# Reading a nanobody interface with a DUF5062 protein

The target is a small DUF5062 domain-containing protein from Gammaproteobacteria; the sequence shown may be just one domain of it. The site combines helical surface, which carries both charged and hydrophobic side chains, with neighbouring loop residues.

Target: MKKIKHEAQLLKKALQIGEQYARKRGFATFDEGTSNKVKIECIYRLLVEDKVLVPLAVDKEDGPNMKHKLVLWIHKQLPEGHPLLQD

The binder is a 122-residue nanobody (VHH).

Starting design: QVQLVESGGGSVQAGGSLRLSCAASGSISSILLMGWYRQAPGKQRELVAAITSSGFTDYADFVKGRFTISRDNAKNTVYLQMNSLKPEDTAVYYCKAVARVSSSNGRYRNYWGQGTQVTVSS

Co-folded model of the target and the binder:
């Protein structure tokens, strides 16, 4: 899996947007203190069920790969020239 | 329709152990997240532990390694092994599931059990 620059910041944005998406879909907000690992899986699966993301192969469906899918999902949505797309 | 049925509550002496179980039943297509919450008299309901379908876990700080959440996906059942119990663990423990029913239009919903009492005596 290729590393994306600014992955931590992109993940933070992906989780923010993913939580908003989940709320609009009727999913309750995550409890305070919910870990990123739990949020990543829940948001990933919600986006896959809504066909926003193509699912990972079953044997590749692990924490790092789900995280990478969310990072790519946001990376593709940022406007050209955004600081998080820069080297 | 999803029903959550808790079991395993009861009374124990401080230092003792209990194992809670919660079985989800109904026409369930998937369960994103299962967890345990607790509510003591006069307090707000608080998260104890949560587990995803892949087995990622969260624990409240007060658990401090004393409780272990686990899940049997084939049985749609979540467990909470509670060790080294303290009087301050006395509460009604609720099971929660974030689940999608087979006949729904793709919406996950929150489902709650009716709770099971845990009482820890000094």
């Amino acid at each position: 899996m290729k590393k994306i620059k600014h992955e931590a910041q992109l993940l933070k944005k992906a989780l923010q947007i993913g939580e908003q998406y989940a709320r609009k879909r009727g999913f309750a907000t995550f409890d305070e203190g919910t870990s990123n690992k739990v949020k990543i899986e829940c948001i990933y699966r919600l986006l896959v069920e809504d066909k926003v993301l193509v699912p990972l192969a079953v044997d590749k469906e692990d924490g790092p790969n789900m995280k990478h899918k969310l990072v790519l999902w946001i990376h593709k949505q940022l406007p050209e020239g955004h600081p998080l797309l820069q080297d | 329709q999803v029903q959550l049925v808790e079991s395993g509550g009861g009374s124990v002496q401080a230092g003792g152990s209990l194992r809670l179980s919660c079985a989800a039943s109904g026409s369930i297509s998937s369960i994103l997240l299962m967890g345990w919450y607790r509510q003591a008299p006069g307090k707000q309901r608080e998260l104890v532990a949560a587990i995803t379908s892949s087995g990622f876990t969260d624990y409240a700080d007060f658990v401090k390694g004393r409780f272990t959440i686990s899940r049997d996906n084939a049985k749609n059942t979540v467990y909470l092994q509670m060790n080294s119990l303290k009087p301050e663990d006395t509460a009604v423990y609720y099971c929660k599931a974030v689940a999608r029913v087979s006949s729904s239009n793709g919406r996950y919903r929150n489902y709650w059990g009716q709770g099971t009492q845990v009482t820890v005596s000094s």

The structures and binding effects described here are model predictions, and experiments might show otherwise. Residues are numbered sequentially along each chain, without an antibody numbering scheme. Every mutation is in the binder, and each mutant is compared with the reference, meaning the best design so far.

## The centre of the site and its rim

What happens when V98Y puts a large aromatic ring in CDR3?

Result: The mutant is predicted to bind worse. V98 rests against target F27, and the tyrosine does too, without gaining another partner. The contacts leave the loss unexplained, though the extra bulk may be hard to accommodate.

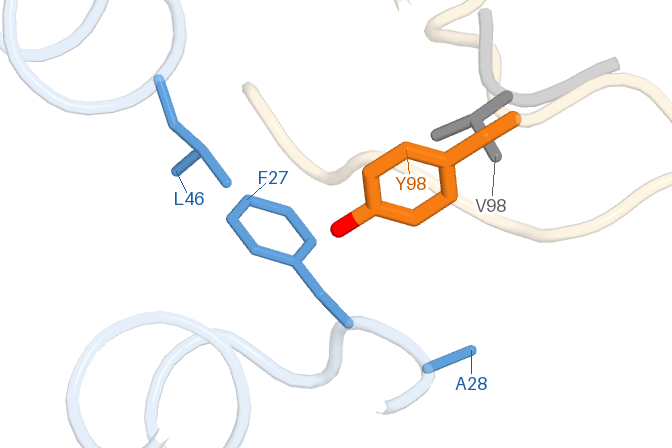
V98Y beside target F27, A28 and L46, with the old side chain in gray, the new one in orange and target residues in blue. Throughout, dashed lines are the polar contacts of just the one model drawn; only those that persist from model to model count as bonds in the text.

How does CDR2 respond to the longer polar side chain of T52Q?

Result: The mutation is predicted to weaken binding greatly. T52 lies against target V38 and E41 and hydrogen-bonds to E41, whereas the mutant has no reliable docking arrangement. Glutamine can also form hydrogen bonds, but probably lacks the compact shape this spot needs.

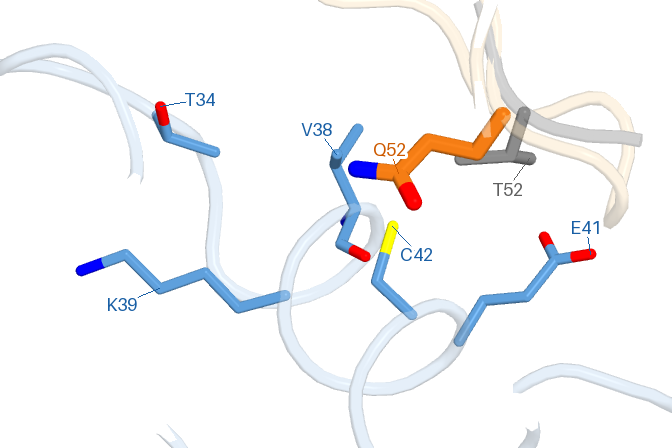
T52Q laid onto the earlier design's pose, with target T34, V38, K39, E41 and C42.

What does L32D do by bringing a negative charge into CDR1?

Result: It is expected to reduce affinity sharply. L32 nestles against target F27 and R45, and with aspartate the model cannot place the binder with confidence. A nearby arginine might seem to invite an acid, but covering F27 with a hydrophobic side chain appears to matter more.

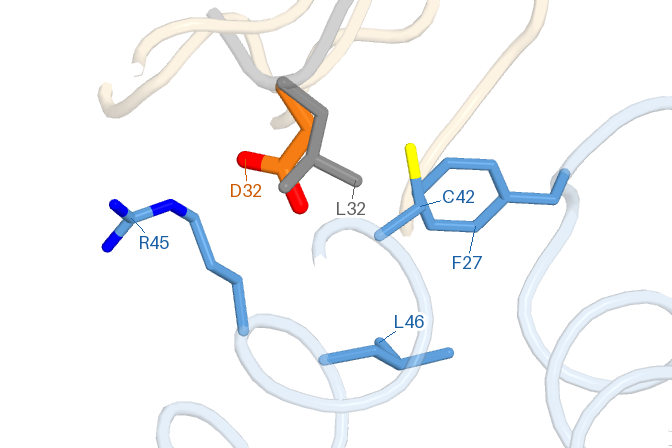
L32D with target F27, C42, R45 and L46.

And what of a negative charge late in CDR3, through N110D?

Result: This mutant is predicted to bind more tightly, and it becomes the reference. N110 sits against target A28, while aspartate only grazes it, so direct contacts do not explain the gain. A longer-range electrostatic effect is possible.

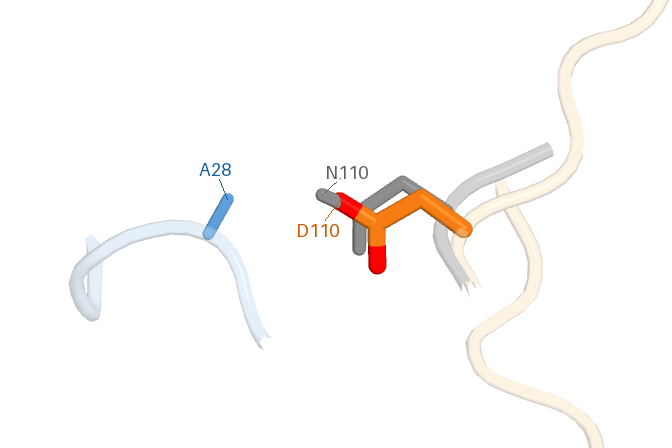
N110D beside target A28.

## The charged helical face

What follows from pairing T52N in CDR2 with R107K in CDR3?

Result: The pair is predicted to destabilize the complex severely. No dependable binding mode emerges to preserve the contacts of T52 with target V38 and E41. Lysine also retains the positive charge that R107 holds close to target R25. This mutant alone cannot tell us which mutation is responsible.

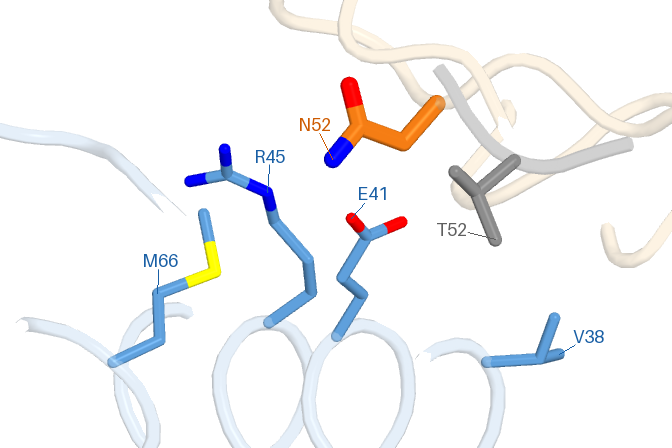
T52N with target V38, E41, R45 and M66.

How does F56L fare, exchanging an aromatic side chain in CDR2 for an aliphatic one?

Result: Binding is predicted to weaken. F56 spreads across target K37, E41 and G63, but leucine reaches only K37, and binder S54 loses its hydrogen bond to target R45. The broad ring seems both to cover surface and to steady its neighbours.

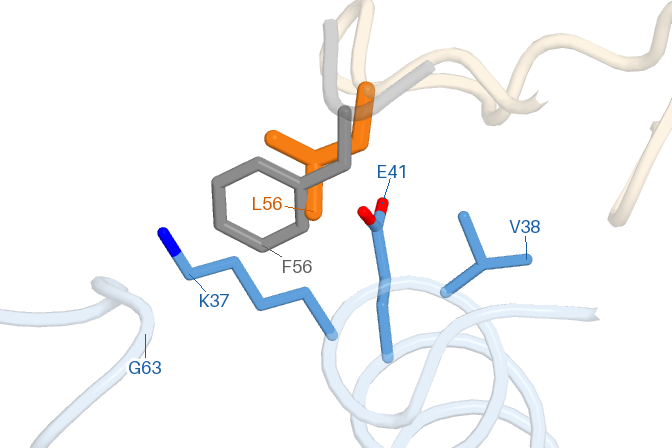
F56L with target K37, V38, E41 and G63.

What changes when R100I makes a charged CDR3 position hydrophobic?

Result: The mutant is predicted to bind more weakly. The salt bridge from R100 to target E49 gives way to simple contact, and binder Y108 no longer lies against E49. Binder R107 moves away from the like charge of target R25, but that apparently cannot repay the lost ion pair.

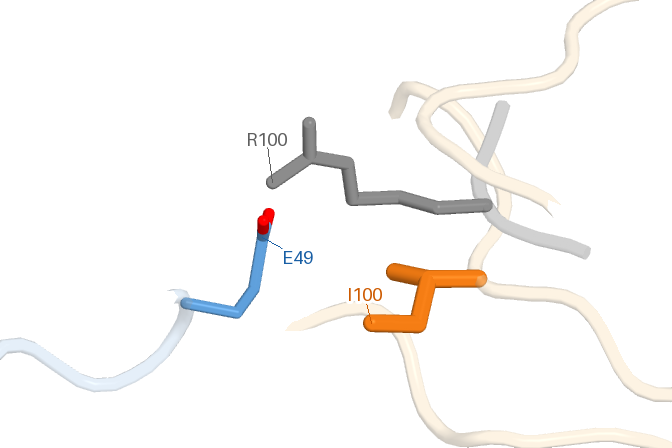
R100I beside target E49.

What do S53T in CDR2 and N105L in CDR3 do together?

Result: Predicted affinity is essentially unchanged, and the reference stays. S53 hydrogen-bonds to target E41 and R45, while threonine just leans on R45. Position 105 only brushes target R25 with either side chain. The S53 hydrogen bonds may be dispensable, although the mutations could offset each other.

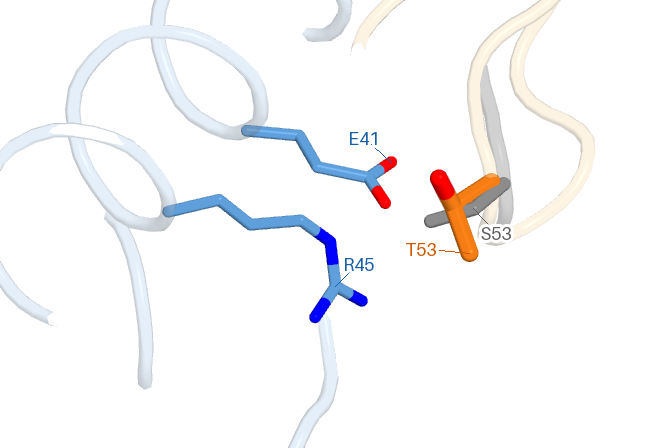
S53T with target E41 and R45.

What does T52N do on its own?

Result: It is predicted to bind far worse. Again the binder has no trustworthy placement, so this mutation is enough to account for the earlier loss alongside R107K. Like glutamine, asparagine presumably cannot reproduce the way threonine fits against target V38 while offering a hydroxyl to E41.

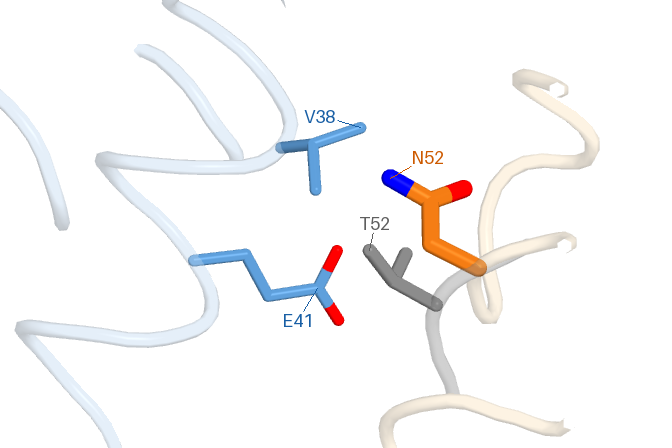
T52N with target V38 and E41.

How does R100Y, with its ring and hydroxyl, compare with the arginine?

Result: The mutation is expected to reduce affinity. Tyrosine makes only glancing contact with target R25 and E49, and the salt bridge disappears, as does the close approach of binder R107 to R25. Both neutral replacements at position 100 thus suggest that E49 is best met by a positive charge.

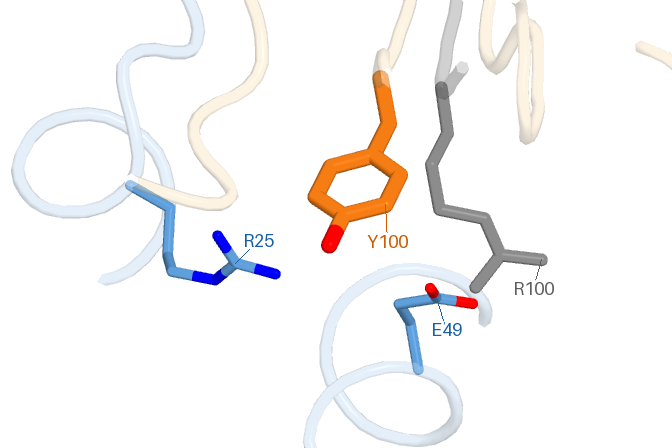
R100Y with target R25 and E49.

What happens when L32E in CDR1 accompanies S53N in CDR2?

Result: Together they are predicted to weaken binding drastically. The reference has L32 against target F27 and R45, and S53 bonded to E41 and R45; the mutant's position is too uncertain to assign contacts. The earlier L32D makes the acid a plausible cause, but neither mutation is isolated here.

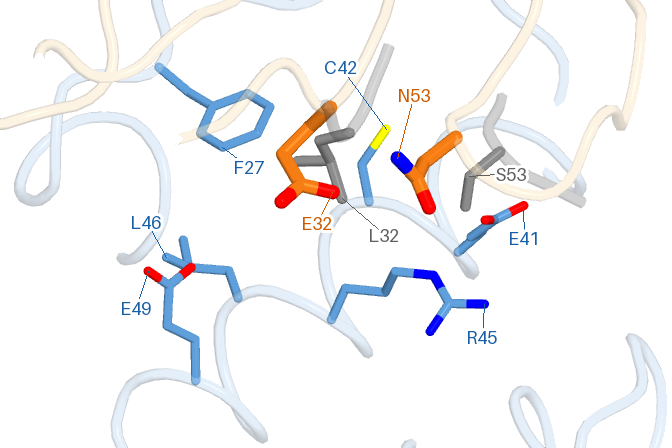
L32E and S53N with target F27, E41, C42, R45, L46 and E49.

What about S53R in CDR2 combined with V98P in CDR3?

Result: The combination is predicted to stabilize the complex, and both mutations join N110D in the reference. R53 gives up the serine's hydrogen bonds and lies along target R45, despite their like charges. P98 keeps the contact with target F27, and binder L32 now also reaches target L46. Binder R107 leaves its close approach to target R25, while Y108 stops resting against target E49. Better hydrophobic packing or a stiffer CDR3 could contribute, but the credit belongs to the pair.

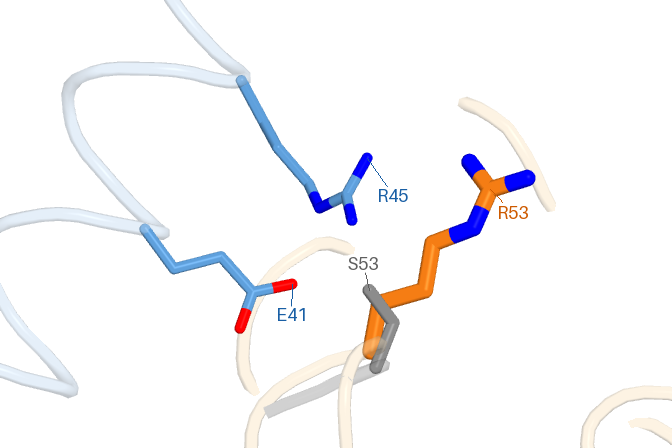
S53R with target E41 and R45.

How does S54Y, a much larger residue in CDR2, affect the complex?

Result: The mutant is predicted to bind much more weakly. S54 hydrogen-bonds to target E41 and R45, with its backbone also engaging E41. The binder now docks differently, with Y54 against target C42, R45 and L46 and hydrogen-bonded to E49. The ring probably cannot fit the original arrangement, and its new contacts do not compensate.

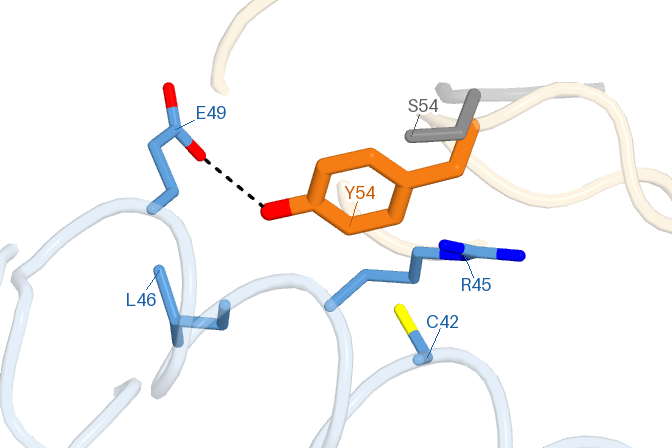
S54Y with target C42, R45, L46 and E49, the old binder laid onto the new pose.

## CDR3 along the target loop

What comes of changing adjacent CDR3 residues with G106P and R107D?

Result: They are expected to reduce affinity substantially. In the reference, the G106 backbone hydrogen-bonds to target R25, while R107 lies against R25 and bonds to the K24 backbone. Neither replacement keeps a lasting contact with the target. Binder Y108 loses its backbone bond to R25, and binder L47 and D58 part from target D31 and T34, respectively. Proline's rigidity, the charge reversal or both may disturb the loop.

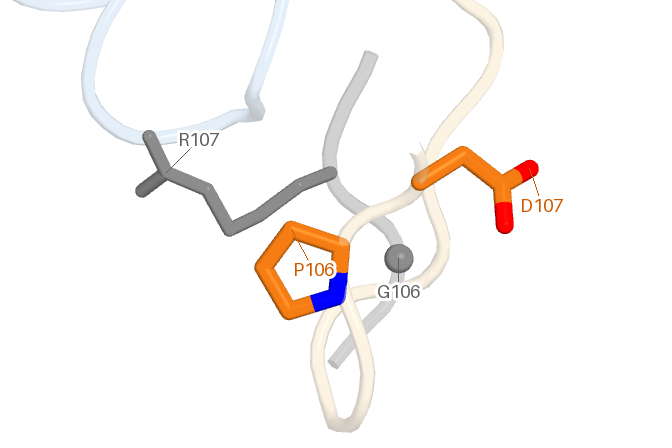
G106P and R107D, the old binder laid onto the new pose, with no target residue close enough to be drawn.

What does D110E do by lengthening the acidic side chain?

Result: It is predicted to strengthen binding, and E110 is carried into the reference. Glutamate settles against target A28, which aspartate only skimmed, although binder L33 loses contact with target V38. The added reach may help, but contact with A28 cannot be everything, since the original asparagine had it too.

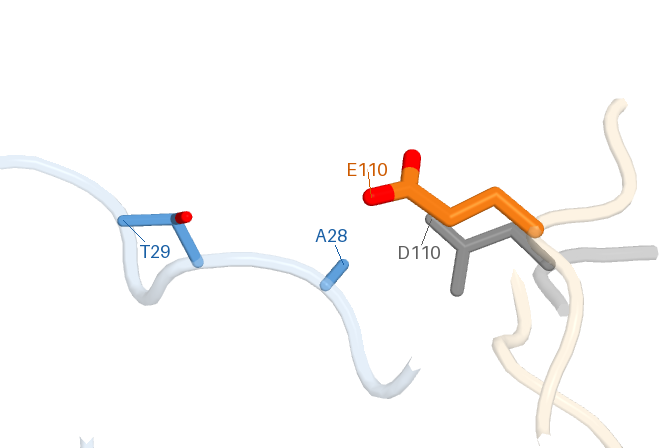
D110E with target A28 and T29.

## CDR2 and CDR3 around the helix

How does CDR2 take T52S together with F56M?

Result: The mutant is predicted to bind far worse, and no convincing docked structure is found. Serine keeps a hydroxyl but lacks the methyl group of T52, which sits by target V38. Methionine lacks the flat ring that covers target K37, E41 and G63. Either loss could matter.

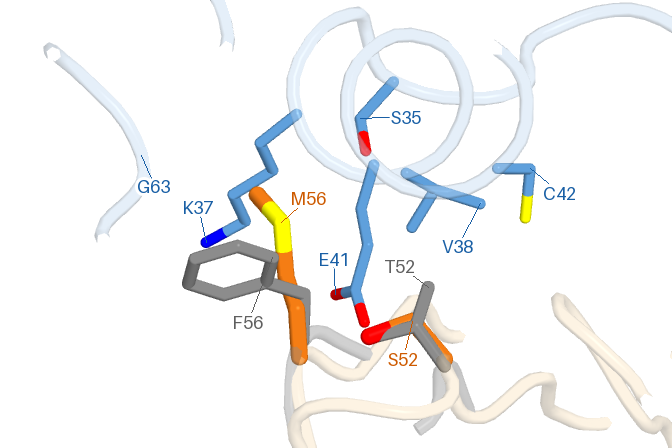
T52S and F56M laid onto the earlier design's pose, with target S35, K37, V38, E41, C42 and G63.

What is the effect of the small, rigid residue introduced by S54P?

Result: It is predicted to destabilize the complex greatly, leaving the binder's orientation unresolved. Proline has neither a hydroxyl nor a backbone NH, so it cannot reproduce the serine's hydrogen bonds to target E41 and R45. Taken with S54Y, this suggests that the position needs both small size and hydrogen bonding.

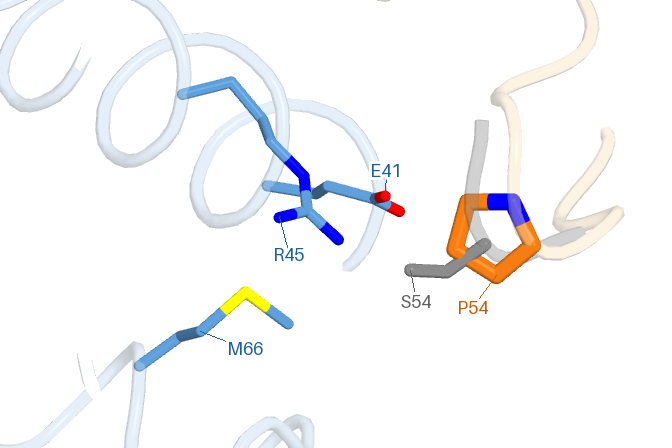
S54P with target E41, R45 and M66.

What happens when T52V in CDR2 is paired with Y108K in CDR3?

Result: Binding is predicted to weaken sharply, with no well-defined complex. Valine mimics threonine's shape but has no hydroxyl for target E41. Lysine removes a ring that contacts target G26, F27 and L46 and whose hydroxyl bonds to E49. Both are plausible costs, and their shares cannot be separated.

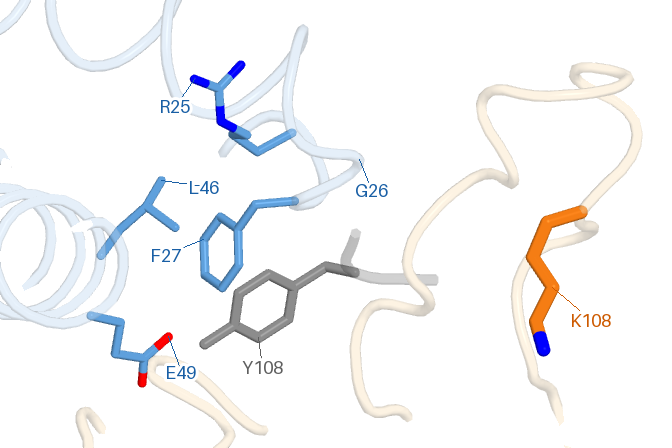
Y108K laid onto the earlier design's pose, with target R25, G26, F27, L46 and E49.

## The whole interface

The best design carries S53R, V98P and N110E, the last reached by way of aspartate. It is predicted to bind far more tightly than the starting design, with a confidently modelled interface.

Final design: QVQLVESGGGSVQAGGSLRLSCAASGSISSILLMGWYRQAPGKQRELVAAITRSGFTDYADFVKGRFTISRDNAKNTVYLQMNSLKPEDTAVYYCKAPARVSSSNGRYREYWGQGTQVTVSS

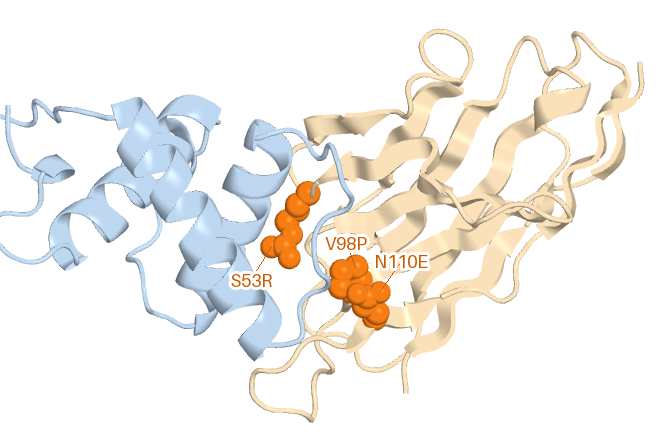
The whole final complex, with the target in pale blue, the binder in pale orange and side chains that differ from the start as orange spheres.

What does this target want from a binder? The predictions favor hydrophobic cover for target F27, C42 and L46, shared among binder L32, L33, P98 and Y108. Around target E41, they favor small hydroxyl-bearing residues, T52 and S54, with the aromatic F56 alongside.

They also favor positive charge toward target E49. In the final model, both R53 and R100 form salt bridges there, and R100 also reaches target D50. At the rim, glutamate is the preferred residue tried at binder position 110, beside target A28. Binder Y37 and D58 hydrogen-bond to target D31 and S35, respectively, though neither was mutated.

The predictions argue against an acid at binder position 32, amides at 52, bulk or proline at 54, leucine at 56, tyrosine at 98 and neutral replacements at 100. They also favor keeping the G106–Y108 stretch, which runs along target K24 and R25, although its residues were only changed in combinations.